The target is aspartate 1-decarboxylase.

Target sequence: MQFEMLYSKIHRAKVSDANLNYVGSITIDKTLAQSANLLAGMKVEIVNINNGERFSTYVIYGDKKGEICLNGAAARKVQIGDIIIIIAYATYTHNELEHYKPTIVQVNESNQILSITNEV

Starting nanobody, numbered sequentially along the chain: EVQVVESGGGLVQPGGSLRLSCAASGFSSGSSVQVIGWYRQAPGNQHERVAIITNIGRTFYPDSVKGRFTISRDNAKNTGYLQMNSLKSEDTAVYYCATSIKEGGFPYEEYWGQGTQVTVSS

Predicted starting complex, target first:
């Protein structure tokens, strides 16, 4: 038996840019993405607190500190300054859940890491 | 009142080593240091993030210092350390420590030290 579980999230990050003329993706400061165990190409769900939109895209690493840029069609779902939650789910077996430790990253208004916890 | 104090800067020859310390104090009981970060600024440049260590011990470095700098922490002393090896002239900068502190809930508070000078010169 397998369960889809929260794997990682970046809680209440701020959108720093939106680019319609790029392939649909989300560009995330590499340090921030790696702190959240997000791999380049990994599927993520975006929840926009400001407008209620919920959509999926994939991760690209960015080299600018605090960068979170929504690209392509995803850029239509945000405005610069919107607060979003970036969520990755994974499928776990029952045995893998015995040691279940999701990654929860808290950030400030400049998307700098404030803490990382392993509790829902 | 919360204080963050850097120490350990100085003058060193190219290829040399320095160890910086970042001590956090003055916060209430029940508060805890979460993330410790080291940043540097050379004249005319913006702050560069050179190392962070999280409350769960994970570390992150940019390519410019990876393999040469090591961040560590002693949670009992609320102190972070930056071991800097194989120093180059381009590492010359003022080094700042920044900490995030959890004080009874959200939001977290951030504190910066006043900086310590590192000079790499023959």
């Amino acid at each position: 038996m397998q369960f889809e579980m929260l794997y990682s999230k970046i809680h209440r990050a701020k959108v720093s840019d939106a680019n319609l003329n790029y392939v649909g993706s989300i560009t995330i400061d590499k340090t921030l993405a790696q702190s959240a165990n997000l791999l380049a190409g990994m599927k993520v769900e975006i929840v926009n607190i400001n407008n209620g939109e919920r959509f999926s895209t994939y991760v690209i690493y960015g080299d600018k500190k605090g960068e979170i840029c929504l690209n392509g069609a995803a850029a239509r779902k945000v405005q610069i300054g919107d607060i979003i939650i970036i969520i990755a789910y994974a499928t776990y077996t029952h045995n893998e859940l015995e040691h279940y430790k999701p990654t929860i990253v808290q950030v400030n208004e400049s998307n700098q890491i404030l803490s990382i916890t392993n509790e829902v | 009142e919360v204080q963050v104090v850097e120490s350990g800067g100085g003058l060193v020859q190219p290829g040399g080593s320095l160890r910086l310390s970042c001590a956090a104090s003055g916060f209430s009981s029940g508060s805890s240091v979460q993330v410790i970060g080291w940043y540097r600024q050379a004249p005319g440049n913006q702050h560069e993030r050179v190392a962070i260590i999280t409350n769960i011990g994970r570390t992150f470095y940019p390519d410019s210092v990876k393999g040469r700098f090591t961040i560590s922490r002693d949670n009992a002393k609320n102190t972070g350390y930056l071991q800097m090896n194989s120093l180059k002239s381009e590492d010359t900068a003022v080094y700042y420590c920044a900490t995030s502190i959890k004080e009874g809930g959200f939001p977290y508070e951030e504190y910066w030290g006043q900086g310590t000078q590192v000079t790499v010169s023959s």

All structures and binding outcomes here are computed predictions, untested by experiment.

## Trial 1: Phe60Tyr

The starting nanobody is the first working design. Phe60Tyr adds a hydroxyl to a CDR2 ring that rests against the target's helical residues Thr31, Gln34 and Ser35. Predicted affinity is lower, so Phe60 stays. The variant cannot be placed reliably on the target, but the hydroxyl may be awkward to bury against the helix.

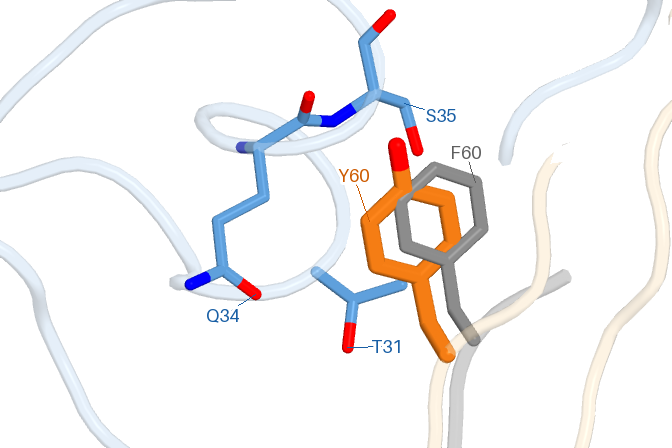
Phe60Tyr beside target Thr31, Gln34 and Ser35, with the old side chain gray, the new one orange and target residues blue. Each close-up shows one of several predicted models, with close polar atoms joined by dashes; only those that persist from model to model count as bonds in the text.

## Trial 2: Ser100Trp

Ser100Trp replaces a small CDR3 residue that touches target Leu114 and hydrogen-bonds to its backbone. The edit is predicted to weaken binding greatly and is dropped. No dependable binding geometry emerges. Tryptophan removes the hydroxyl and probably needs more room than this close approach to the target strand allows.

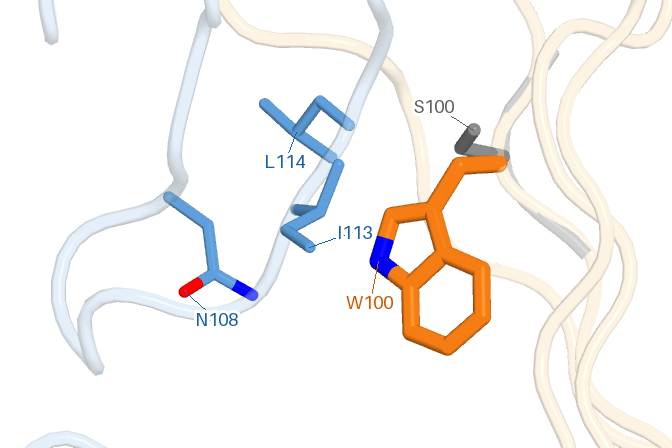
Ser100Trp overlaid on the working design's pose, with target Asn108, Ile113 and Leu114.

## Trial 3: Val35Ile

Val35Ile adds one carbon to a CDR1 side chain lying against target Ile113 and Leu114. The variant underperforms badly in silico, and valine is retained. The new contacts are uncertain. Since both residues are hydrophobic and branched, size is the likely difficulty.

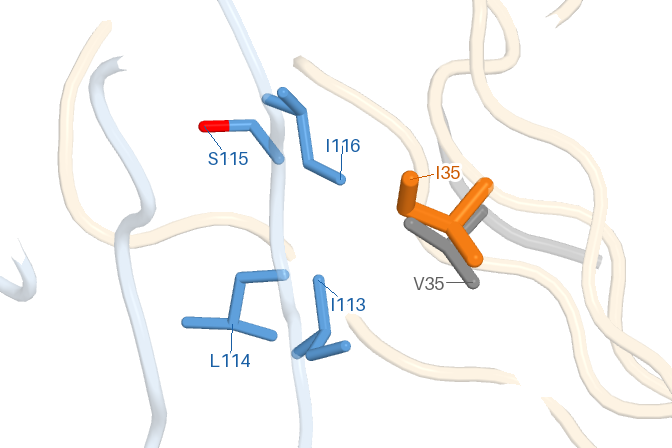
Val35Ile with target Ile113, Leu114, Ser115 and Ile116.

## Trial 4: Asn55Ile

In CDR2, Asn55Ile replaces an amide that hydrogen-bonds to the backbone of target Ile116. This variant is expected to be a much weaker binder and is set aside. Its position on the target is unresolved. Isoleucine's side chain cannot form hydrogen bonds, so a target backbone group may be left without its partner.

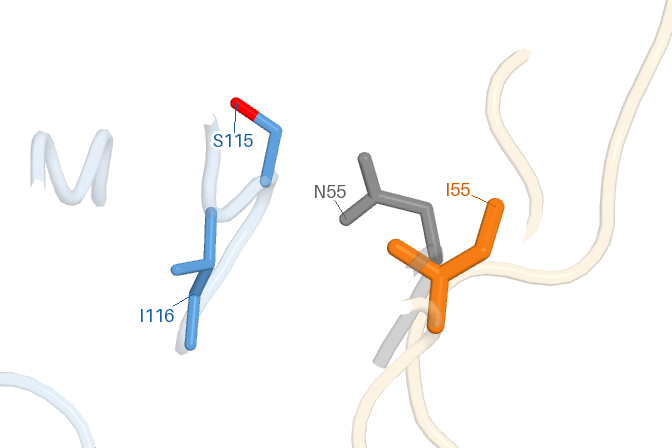
Asn55Ile with target Ser115 and Ile116.

## Trial 5: Val35Met

Val35Met puts a longer, flexible side chain where the binder's valine meets target Ile113 and Leu114. Predicted affinity is far lower, and Val35 remains. The model gives no trustworthy contacts, but together with the isoleucine result, this suggests a snug space that even a flexible larger residue cannot fit.

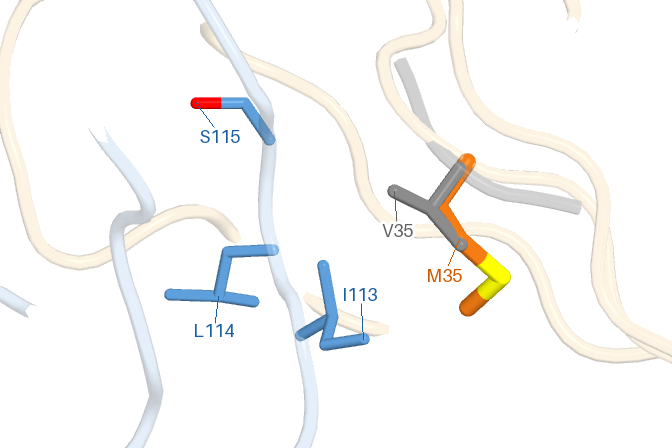
Val35Met overlaid on the working design's pose, with target Ile113, Leu114 and Ser115.

## Trial 6: Glu110Gln

Glu110Gln neutralizes a CDR3 residue that hydrogen-bonds to target Asn108 and touches target Leu114. The edit is predicted to weaken binding sharply and is not kept. The complex is too uncertain to show why. The amide's altered pattern of hydrogen-bond donors and acceptors may suit the site poorly, though one substitution cannot establish a need for charge.

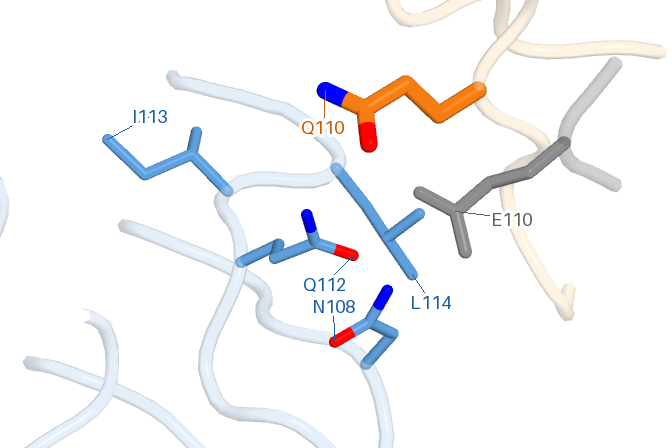
Glu110Gln with target Asn108, Gln112, Ile113 and Leu114.

## Trial 7: Phe60His

Phe60His substitutes a smaller, polar ring for the binder's phenyl group against target Thr31, Gln34 and Ser35. In silico, it underperforms the working design by a wide margin and is discarded. No reliable placement is found. Aromatic character alone seems insufficient, perhaps because this helix face favors a nonpolar cover.

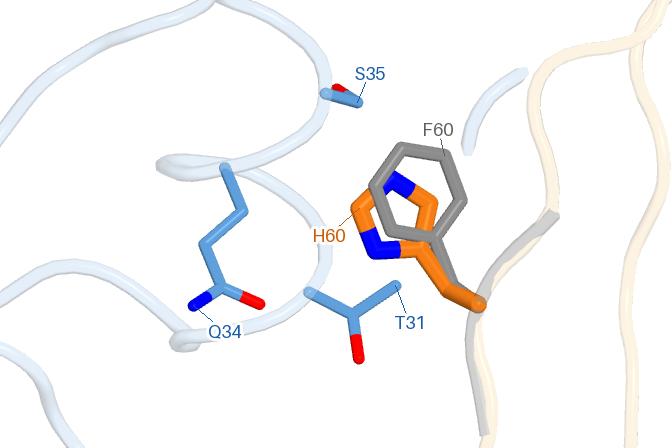
Phe60His overlaid on the working design's pose, with target Thr31, Gln34 and Ser35.

## Trial 8: Phe60Gln

Phe60Gln exchanges the same helix-contacting ring for a flexible amide. The result is expected to be a far weaker binder, so Phe60 stays. Although the new contacts are unresolved, all three replacements add polarity and lose ground. Tyrosine may lose least because it preserves the six-membered ring.

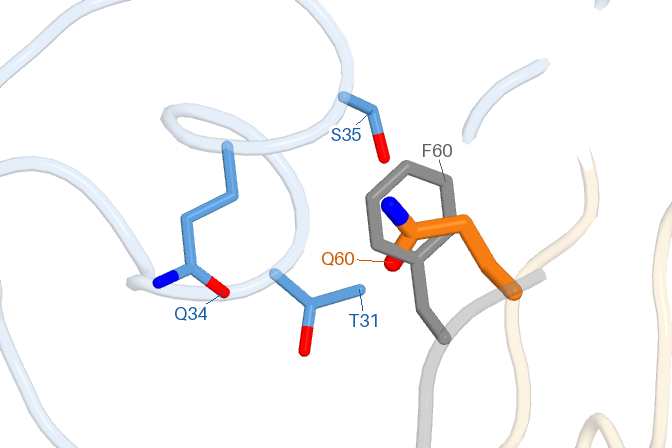
Phe60Gln with target Thr31, Gln34 and Ser35.

## Trial 9: Thr54Ile

Thr54Ile enlarges a CDR2 residue that touches target Ile116 and removes its hydroxyl. Predicted affinity is much lower, and the edit is dropped. The variant has no convincing bound arrangement. A hydrophobic neighbor does not guarantee room for more hydrocarbon, and either crowding or loss of the hydroxyl could be responsible.

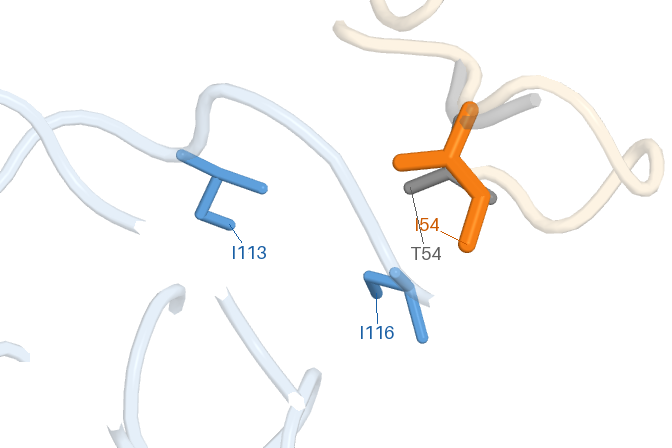
Thr54Ile overlaid on the working design's pose, with target Ile113 and Ile116.

## Trial 10: Asn55Tyr

Asn55Tyr places a large aromatic residue where the binder hydrogen-bonds to the backbone of target Ile116. It is predicted to weaken binding substantially, leaving the working design unchanged. Its contacts cannot be assigned with confidence. Tyrosine's hydroxyl lies much farther out than asparagine's amide, so tyrosine, like isoleucine, probably cannot reproduce the bond.

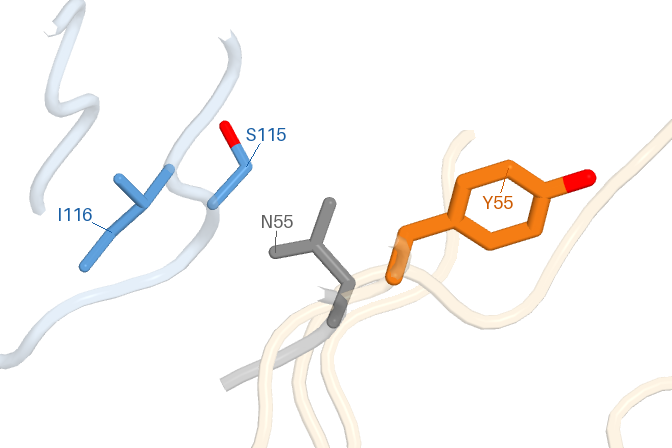
Asn55Tyr with target Ser115 and Ile116.

## Trial 11: Phe106Trp

Phe106Trp enlarges a CDR3 ring that only grazes target Gln106. Predicted affinity is essentially unchanged, and the edit is not carried forward. Tryptophan settles against target His11 and Gln106, but this added contact apparently brings no net benefit.

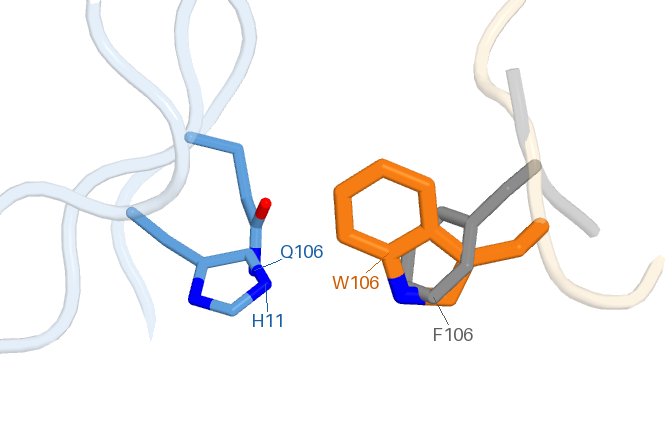
Phe106Trp with target His11 and Gln106.

## Trial 12: Glu103Leu

Glu103Leu swaps an acidic side chain for a hydrophobic one at a CDR3 position with no persistent target contact. The variant strongly outperforms in silico and becomes the working design. Leu103 also lacks a lasting contact, while elsewhere binder Gln34 gains a hydrogen bond to target Ser115. The contacts do not readily explain so large a gain. An indirect effect of loop shape or charge is possible.

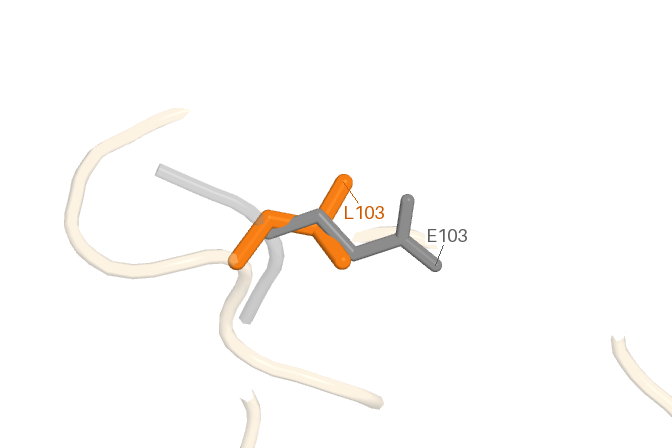
Glu103Leu, with no target residue near enough to be drawn.

## Trial 13: Glu110Leu

With Leu103 in place, Glu110Leu replaces the binder glutamate that hydrogen-bonds to target Asn108 and lies against both it and target Leu114. Predicted affinity hardly moves, so Glu110 is kept.

Leucine retains only the Leu114 contact. Binder Asn55 now touches target Ser115, while binder Gln34 and Arg49 lose their hydrogen bonds to target Ser115 and Gln112, respectively. Nonpolar packing may offset these losses in a way glutamine could not, although glutamine was tried in a different working design.

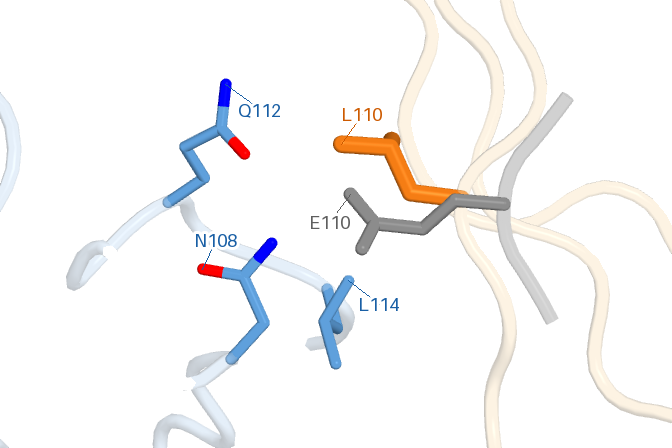
Glu110Leu with target Asn108, Gln112 and Leu114.

## Trial 14: Phe106Gly

Phe106Gly removes a CDR3 ring that has no consistent target contact in the working design. The edit is predicted to strengthen binding and is carried forward alongside Leu103. Glycine makes no regular contact either, so the interface offers no direct explanation. Since tryptophan earlier made little difference, the loop may benefit from shedding bulk or gaining backbone freedom.

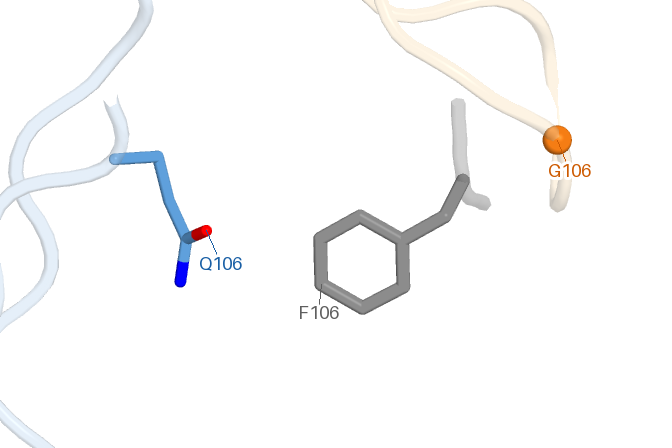
Phe106Gly with target Gln106.

## Trial 15: Glu110Leu

Glu110Leu is now made in the working design carrying Leu103 and Gly106. Here the glutamate hydrogen-bonds to target Asn108, touches it and target Leu114, and sits near the like charge of target Glu109. The variant performs about equally in silico and is not adopted.

Leu110 again touches only target Leu114. Binder Asn55 gains contact with target Ile116, and binder Arg49 loses its hydrogen bond to target Gln112. Packing and relief of charge repulsion may roughly balance the lost bonds.

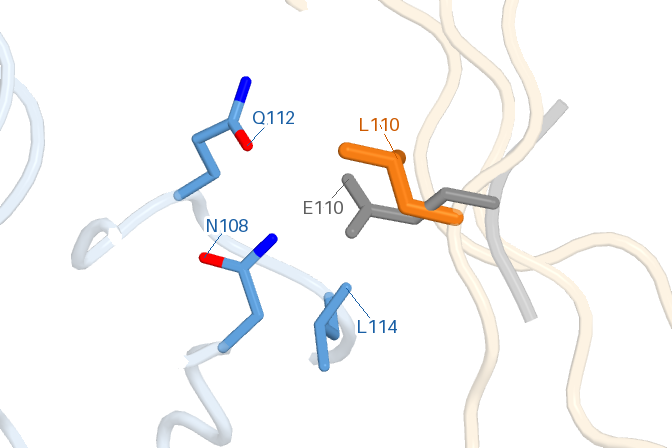
Glu110Leu beside target Asn108, Gln112 and Leu114.

## The final design and what the target wants

The best design overall carries Glu103Leu and Phe106Gly. It is expected to be a much stronger binder than the starting nanobody, and its interface is modelled with moderate confidence.

Final sequence: EVQVVESGGGLVQPGGSLRLSCAASGFSSGSSVQVIGWYRQAPGNQHERVAIITNIGRTFYPDSVKGRFTISRDNAKNTGYLQMNSLKSEDTAVYYCATSIKLGGGPYEEYWGQGTQVTVSS

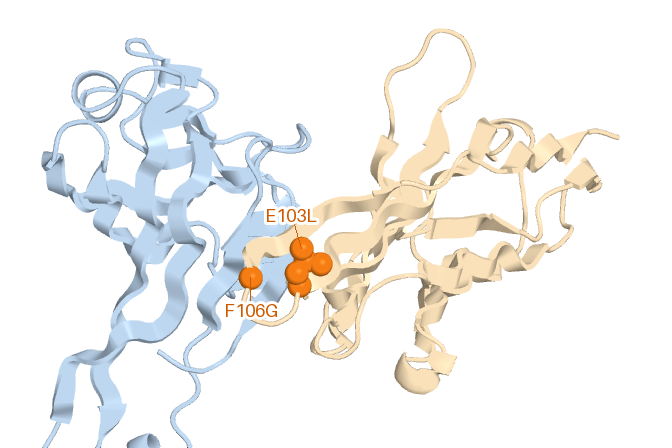
The whole final complex, with the target pale blue, the binder pale orange and the side chains that differ from the start as orange spheres.

The predictions favor a close fit along the target segment from Ile113 to Ile116. Binder Val35 and Thr54 supply compact packing, while Asn55 and Ser100 offer short polar side chains that hydrogen-bond to the target backbone. Bulkier replacements are best avoided at all four positions. Binder Gln34, Ile56 and Tyr108 also contact this segment, though they were not varied.

On the target helix, the predictions favor the nonpolar ring of binder Phe60 over more polar substitutes. Two unvaried binder arginines supply polar contacts nearby. Arg49 forms a salt bridge with target Asp29 and hydrogen-bonds to target Thr31 and Gln112. Arg58 hydrogen-bonds to target Asn37 and the backbone of target Gln34 and Ser35.

In CDR3, position 110 accepts glutamate or leucine in the later designs, whereas glutamine greatly lowers predicted affinity in the starting one. The predictions also favor leucine at binder position 103 and glycine at 106, both apparently acting indirectly. Overall, they favor preserving the residues that fit the target's strand and helix while adjusting the part of CDR3 that makes little direct contact.